The target is serine O-acetyltransferase from Eubacteriales.

Target sequence: MLHHGLAGIIIAPNVHIGKNVTIFQHVTICKDNPEKMTYIDDNVIIGAGAVIMNNVHIGAGAKIGANSVVMCDVPANATAVGIPARIIQK

Starting nanobody, numbered sequentially along the chain: QVQLQESGGGLVQAGDSLRLSCAASGRTSGILVMGWFRQAPGKEREFVAASGLSTQIADSVKGRFTISRNNAKNTVYLQMNSLKPEDTAVYYCVAVQLERDDDGNRRLADFYWGQGTQVTVSS

Modelled complex:
């Protein structure tokens, strides 16, 4: 499921979202460049209030912590948290 | 509604240092993160460093670059030491802003970019 209701989820049009992705409320995936894509692979969980930069790749099974600001790629199955986000598990 | 102005770029030799500055002006409330990306000719823009509640520095420059911030001036700095020819790029300042409306609901989070400052490192 791509959305968790309509509570403040904003997704730019240049985003590819895989299967079984969970996006909690108030997530923003920002548009930066219409020619660049953000990829959110299968089984990703994006916590409430997270901000995802355009033109990043969130690997399969990754978990994005609540209120995190993701500015670079997140490896598969890794957890990214913080402002700016850092990888805490790989 | 946020304007970013970079300064401090230039032509230097390998081993030299440079300090980049980026000042934010306009409606600066709600800026969560300020940072730097760079783009070498023919390559994708890549993350360099960012400062918010904590800092993140790209592995390729860790140990050589540091990032700091003066919140009173809405300014972020990139200290670049031990410069190498592969550091040659246009360096772009970025800011991530999140504003809330009067009811506390999120507005659109957005990225603001500067026009860039050229850093050229000759061997």
């Amino acid at each position: 499921m791509l959305h968790h209701g309509l509570a403040g989820i904003i997704i730019a049009p240049n985003v590819h979202i895989g299967k079984n992705v969970t996006i909690f409320q108030h997530v923003t995936i920002c548009k930066d460049n219409p020619e660049k894509m953000t990829y959110i692979d299968d089984n990703v969980i994006i916590g409430a209030g997270a901000v995802i930069m355009n033109n990043v790749h969130i690997g399969a099974g990754a978990k994005i912590g609540a209120n995190s600001v993701v500015m670079c790629d997140v490896p598969a199955n890794a957890t990214a948290v913080g402002i700016p986000a850092r990888i805490i598990q790989k | 509604q946020v304007q970013l102005q970079e300064s401090g770029g230039g032509l230097v030799q390998a081993g030299d240092s440079l300090r980049l500055s980026c000042a934010a002006s306009g409606r600066t409330s709600g800026i969560l993160v300020m940072g730097w990306f760079r783009q070498a000719p023919g390559k994708e823009r890549e993350f360099v460093a960012a400062s918010g509640l904590s800092t993140q520095i790209a592995d390729s420059v860790k140990g050589r670059f540091t990032i700091s911030r003066n919140n009173a001036k809405n300014t972020v700095y990139l200290q670049m030491n031990s410069l190498k020819p592969e550091d040659t790029a246009v360096y772009y300042c970025v800011a991530v802003q999140l504003e809330r409306d009067d009811d506390g609901n999120r507005r659109l989070a957005d990225f603001y970019w500067g026009q860039g400052t050229q850093v050229t490192v000759s061997s």

All structures and binding outcomes here are computed predictions, not measurements.

## Variant 1

What does Gly52 to Pro, in the binder's CDR2, do?

Predicted affinity falls sharply. Gly52 only grazes the target's Ile83 and Pro84, and the variant has no reliable binding pose. The loop may need glycine's small size or backbone freedom. The starting design remains the template, the best so far, on which each variant is built.

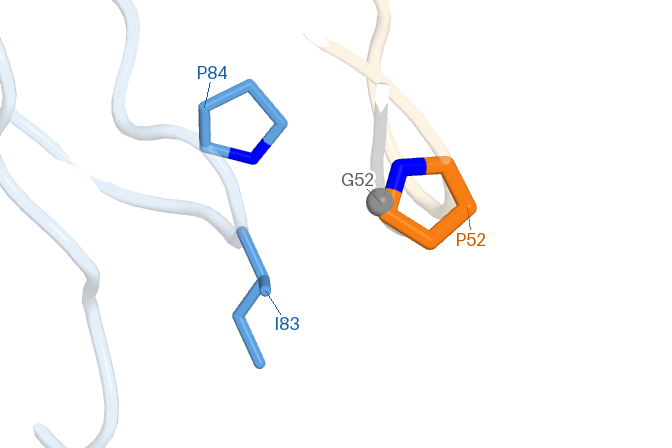
Gly52 to Pro beside target Ile83 and Pro84, with the old residue gray, the new orange and the target blue. The close-ups each come from a single predicted structure, whose polar contacts are dashed; some don't hold up in repeat predictions, and the text doesn't count them.

## Variant 2

How does Val33 to Trp, in CDR1, fare?

Predicted affinity is far lower. Valine rests against a hydrophobic target patch of Val69, Met71, Ile83 and Pro84. Tryptophan is also hydrophobic but yields no dependable pose, perhaps because its rings do not fit.

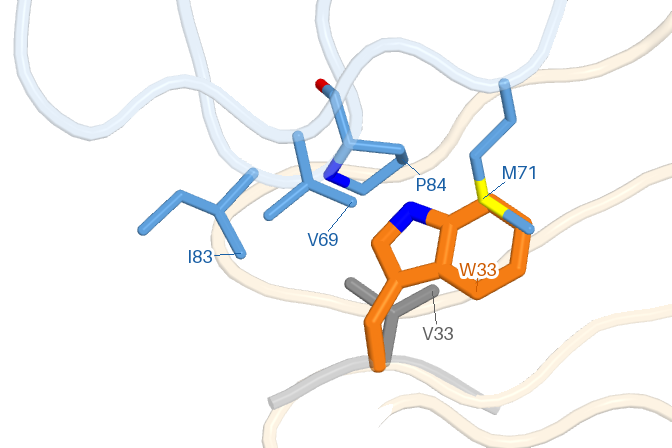
Val33 to Trp, overlaid on the template's pose, with target Val69, Met71, Ile83 and Pro84.

## Variant 3

What follows from Gln56 to Arg in CDR2 with Ala109 to Ile in CDR3?

Predicted affinity is about the same. Where glutamine made light contact, arginine lies against target Cys72 and Arg86 and hydrogen-bonds to the backbone of Ala85. Isoleucine, however, loses alanine's contacts with target Thr28 and Val51. The pose shifts, and gains and losses may cancel.

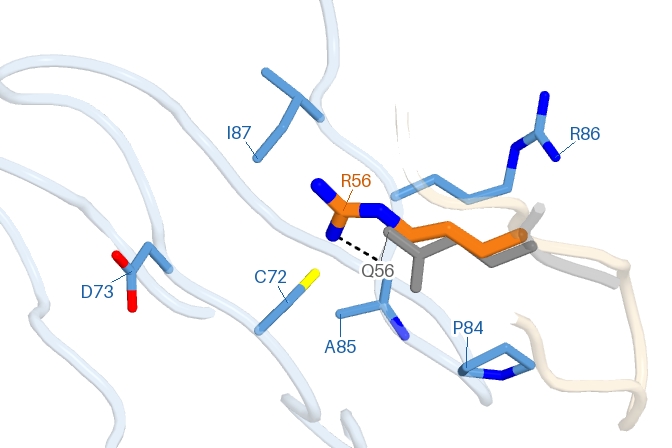
Gln56 to Arg near target Cys72, Ala85 and Arg86.

## Variant 4

What about Gly52 to Asn, in CDR2?

Predicted affinity falls steeply, and the binder cannot be placed with confidence. Asparagine lacks proline's ring, so rigidity alone is an unlikely explanation. The spot beside target Ile83 and Pro84 may have no room for a side chain.

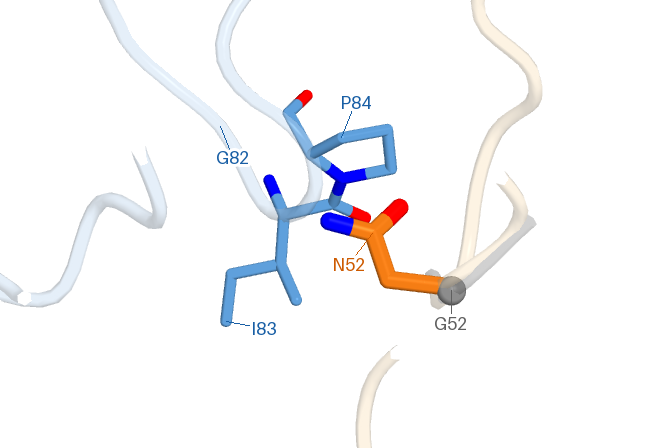
Gly52 to Asn, overlaid on the template's pose, with target Gly82, Ile83 and Pro84.

## Variant 5

How do Leu32 to Asn in CDR1 and Val94 to Leu in CDR3 act together?

Predicted affinity is much lower, and the pose is uncertain. In the template, Leu32 just brushes target Val69 and Ile83, as Val94 does Met71. Added polarity near this hydrophobic patch or added bulk could be responsible, but the edits cannot be separated.

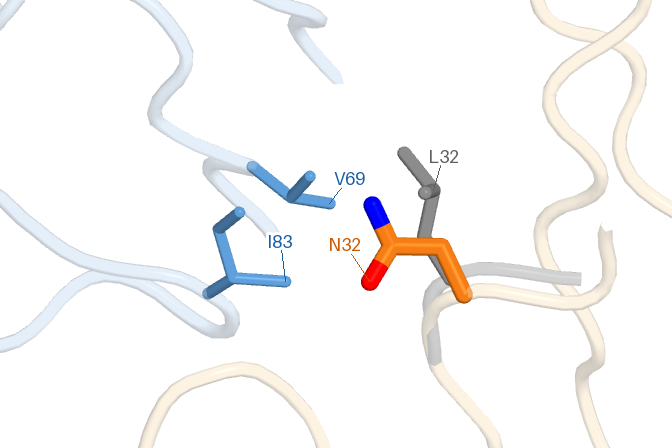
Leu32 to Asn, overlaid on the template's pose, with target Val69 and Ile83.

## Variant 6

What happens with Leu32 to Asp and Val33 to Tyr, both in CDR1?

Predicted affinity falls a long way. Both old side chains face target Val69 and Ile83, and no trustworthy pose emerges for their replacements. A charge is costly to bury among nonpolar groups, and tyrosine may be too large, so either could contribute.

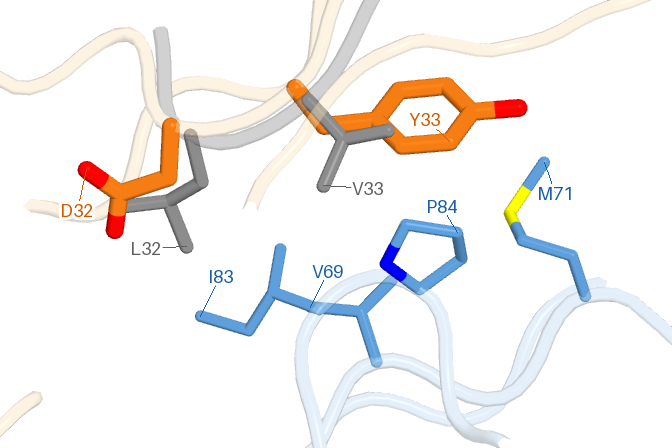
Val33 to Tyr and Leu32 to Asp, with target Val69, Met71, Ile83 and Pro84.

## Variant 7

What is the effect of Leu53 to Thr and Thr55 to Ser, in CDR2?

Predicted affinity holds roughly steady. Residue 53 trades side-chain packing against target Ile83 for a hydrogen bond to its backbone, while residue 55 loses its bond to target Arg86. The main-chain bond between residue 53 and Ile83 survives, which may explain the tolerance.

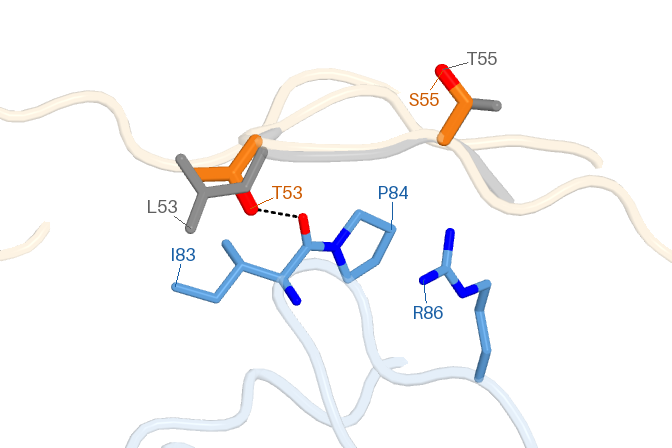
Leu53 to Thr and Thr55 to Ser, with target Ile83, Pro84 and Arg86.

## Variant 8

What comes of Glu99 to Val and Asp110 to Asn, which remove two CDR3 charges?

Predicted affinity hardly moves. Residue 99 has no lasting contact in either form, and residue 110 loses only a faint one with target Cys30 and Lys31. New contacts elsewhere, including a salt bridge from binder Arg45 to target Asp32, bring no net gain.

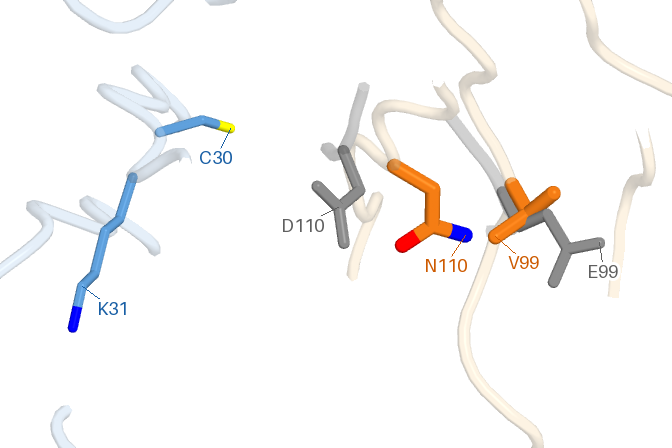
Asp110 to Asn and Glu99 to Val, with target Cys30 and Lys31.

## Variant 9

How does Ser51 to Asn, in CDR2, compare with the template?

Predicted affinity is essentially unchanged. Both polar side chains merely skim target Pro84, so the interface seems to gain and lose little.

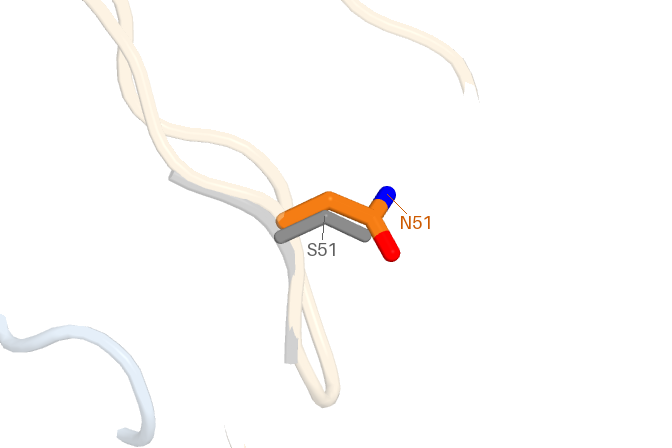
Ser51 to Asn, with no target residue close enough to draw.

## Variant 10

What does Leu53 to Glu, in CDR2, do?

Predicted affinity rises, and this variant becomes the template. Like leucine, glutamate lies against target Ile83 and bonds to it main chain to main chain. Its methylene groups can supply packing while its charged tip may face water, but the unchanged contacts do not explain the gain.

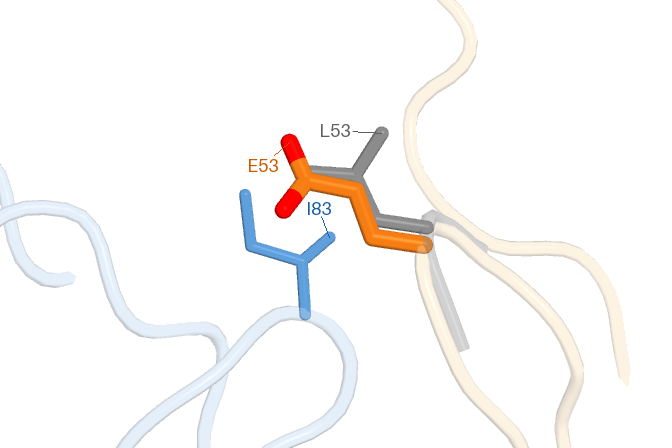
Leu53 to Glu beside target Ile83.

## Variant 11

How does Gly52 to Tyr in CDR2 fare alongside Phe111 to Leu in CDR3?

Predicted affinity is far lower, with no credible pose. The template's Phe111 covers target Cys30, Lys31, Asp32 and Met53, and leucine offers less surface. Yet both earlier replacements of Gly52 were as damaging alone, so tyrosine could account for the whole loss.

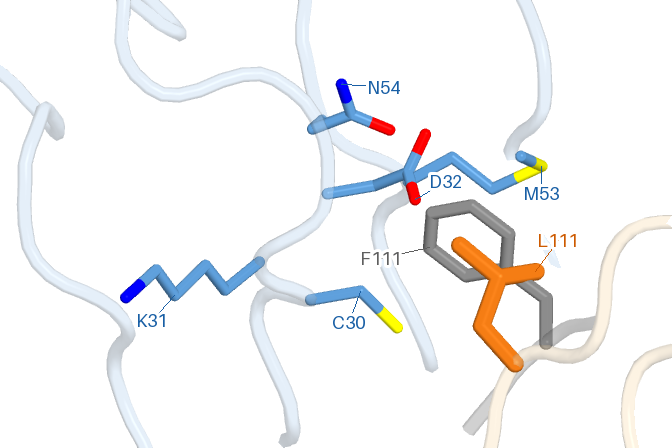
Phe111 to Leu, with target Cys30, Lys31, Asp32 and Met53.

## Variant 12

What results from Asp110 to Tyr, in CDR3?

Predicted affinity falls. Aspartate just reaches target Cys30 and Lys31, whereas tyrosine finds no stable partner. Binder Arg106 also loses its hydrogen bond and packing with target His26, suggesting that the ring disturbs the loop.

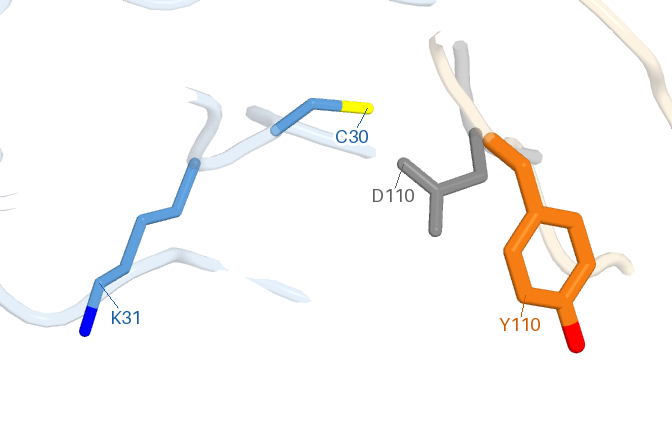
Asp110 to Tyr near target Cys30 and Lys31.

## Variant 13

And Arg106 to Asn, also in CDR3?

Predicted affinity is lower. Arginine hydrogen-bonds to target Thr28 and the backbones of His26 and Gly49. Asparagine keeps Gly49 and picks up target Asn67, but seems too short to span the original partners. The salt bridge from binder Glu44 to target Lys36 also disappears.

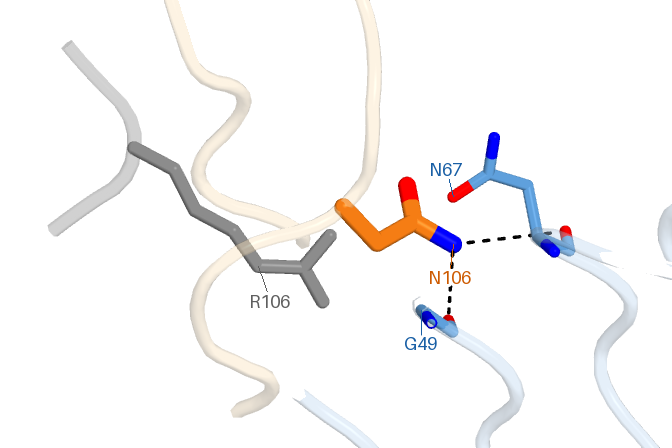
Arg106 to Asn, with the template overlaid on the new pose, beside target Gly49 and Asn67.

## Variant 14

What do Asn105 to Pro and Ala109 to Gly do in CDR3?

Together they lower predicted affinity. Residue 105 has no persistent contact before or after. Glycine lacks the methyl group that sits against target Thr28 and Val51, and binder Arg106 lets go of target Gly49. Lost packing or an altered loop shape could be the cause.

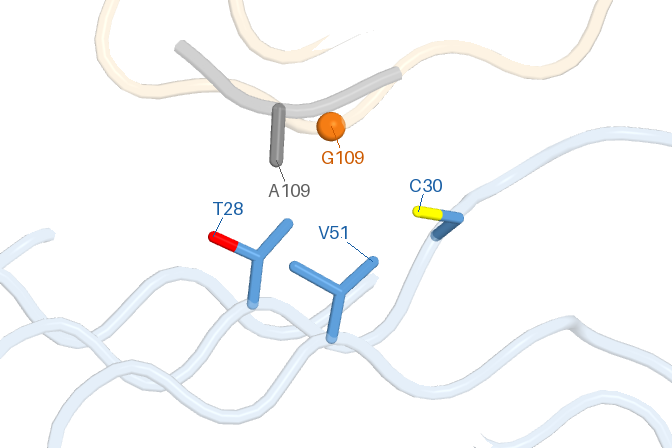
Ala109 to Gly, with target Thr28, Cys30 and Val51.

## Variant 15

What if Val33 to Pro in CDR1 accompanies Ala50 to Leu in CDR2?

Predicted affinity falls. Proline keeps target Val69 and Ile83 but loses Met71 and Pro84, which leucine contacts just as alanine did. Nonpolar contacts form elsewhere, while binder Arg106 loses its bonds to the target backbone. Neither edit can be singled out.

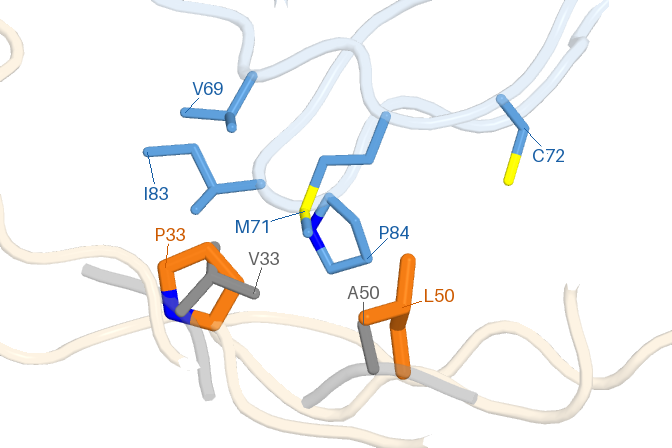
Val33 to Pro and Ala50 to Leu, with target Val69, Met71, Ile83 and Pro84.

## Variant 16

How does the binder respond to Leu32 to Phe, in CDR1?

Its predicted affinity is lower. The ring presses on target Val69 and Ile83, which leucine only brushed. However, binder Val33 loses target Ile83 and Pro84, and binder Val96 loses Val69, so the larger residue appears to displace its neighbors.

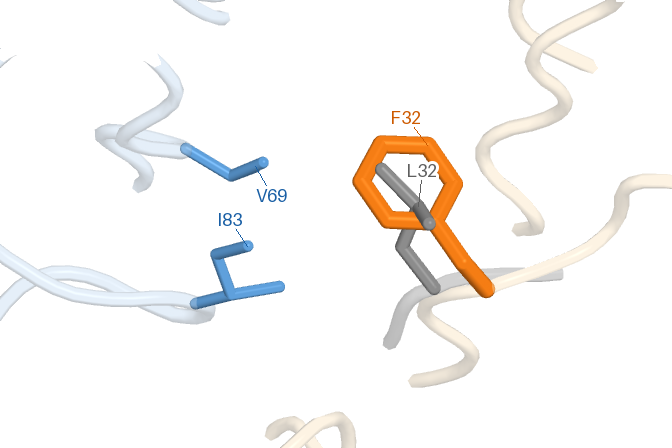
Leu32 to Phe beside target Val69 and Ile83.

## Variant 17

Where do Val33 to Ile in CDR1 and Arg106 to Gln in CDR3 lead?

Predicted affinity falls. Isoleucine keeps valine's partners, but glutamine retains only the bond to target Gly49, giving up His26 and Thr28. The resemblance to Arg106 to Asn points to the missing arginine, although isoleucine may contribute.

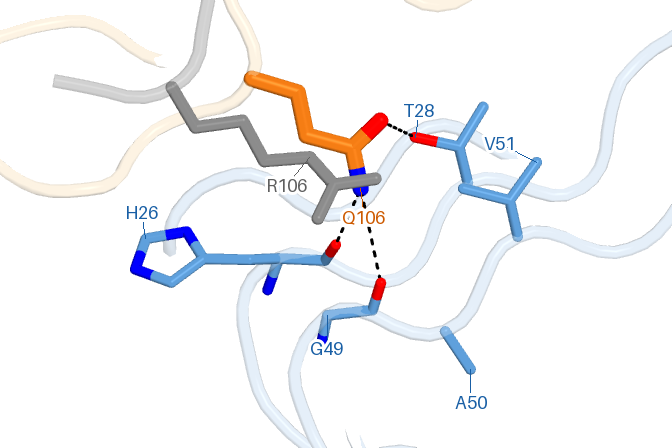
Arg106 to Gln, with target His26, Thr28 and Gly49.

## Variant 18

What happens with Val33 to Ala in CDR1 and Phe111 to Glu in CDR3?

Predicted affinity is higher, and both edits join Glu53 in the template. Alanine largely withdraws from the hydrophobic patch, while binder Leu32 and Gln56 settle against target Val69 and Pro84, respectively. Glutamate keeps contact with target Cys30, Asp32 and Met53 and adds a hydrogen bond to the backbone of Asn54. These gains may outweigh repulsion from nearby Asp32, but neither edit is tested alone.

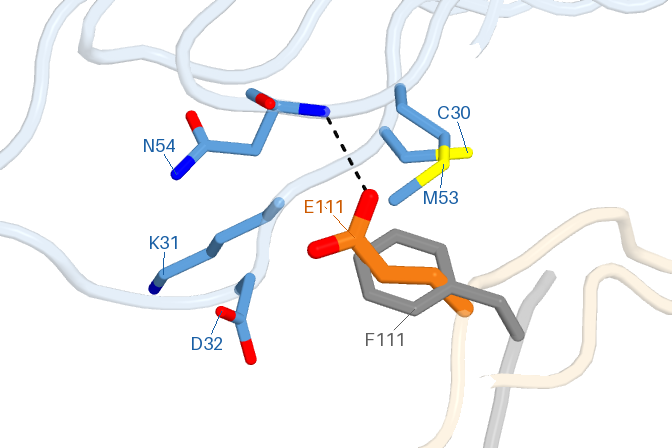
Phe111 to Glu, with target Cys30, Asp32, Met53 and Asn54.

## Variant 19

How do Glu53 to Phe in CDR2 and Glu111 to Tyr in CDR3 fare?

Predicted affinity falls sharply. Phenylalanine keeps the main-chain bond to target Ile83 but loses the packing against it. Tyrosine covers much the same surface as glutamate, bonding to the backbone of target Asp32 instead of Asn54. One or both glutamates seem to matter, though these modest contact changes do not fully explain so large a drop.

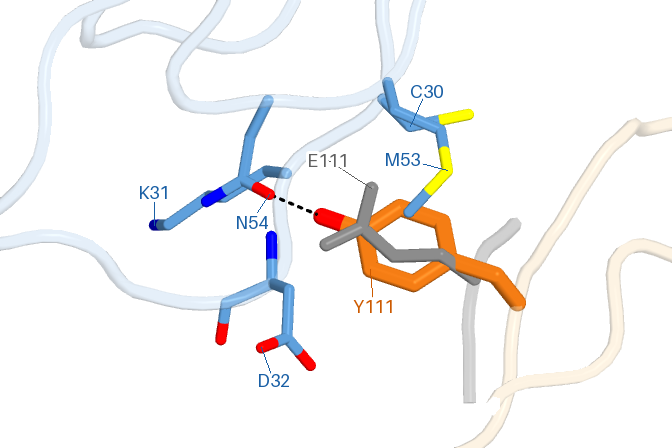
Glu111 to Tyr, with target Cys30, Asp32, Met53 and Asn54.

## The resulting design

Variant 18 is the best overall. It carries Val33 to Ala, Leu53 to Glu and Phe111 to Glu, with a confidently modelled interface and a predicted affinity far higher than the starting design's.

Final sequence: QVQLQESGGGLVQAGDSLRLSCAASGRTSGILAMGWFRQAPGKEREFVAASGESTQIADSVKGRFTISRNNAKNTVYLQMNSLKPEDTAVYYCVAVQLERDDDGNRRLADEYWGQGTQVTVSS

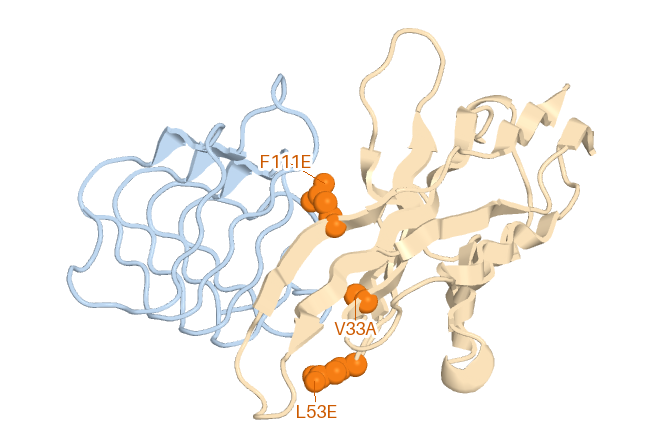
The final complex, with the target pale blue, the binder pale orange and side chains that differ from the start as orange spheres.

The predictions favor modestly sized nonpolar side chains, such as binder Leu32, Ala33, Ala50 and Val96, around the target's patch of Val69, Met71, Ile83 and Pro84. In CDR2 they favor Gly52 and Glu53, with the backbones of residues 53 and 54 bonded to target Ile83.

In CDR3 they favor the long Arg106 reaching the backbones of target His26 and Gly49, and the small Ala109 against Thr28 and Val51. Binder Glu111, bonded to target Asn54, is favored at least in combination with Ala33. Framework residues, never edited, complete the interface: Phe37 and Trp113 meet target Met53, Phe47 meets Cys72, and Arg45 forms a salt bridge with Asp32.

The predictions argue against replacing binder Gly52, shortening Arg106, or placing aromatic rings at positions 32, 33 or 110, even where a ring adds contacts of its own.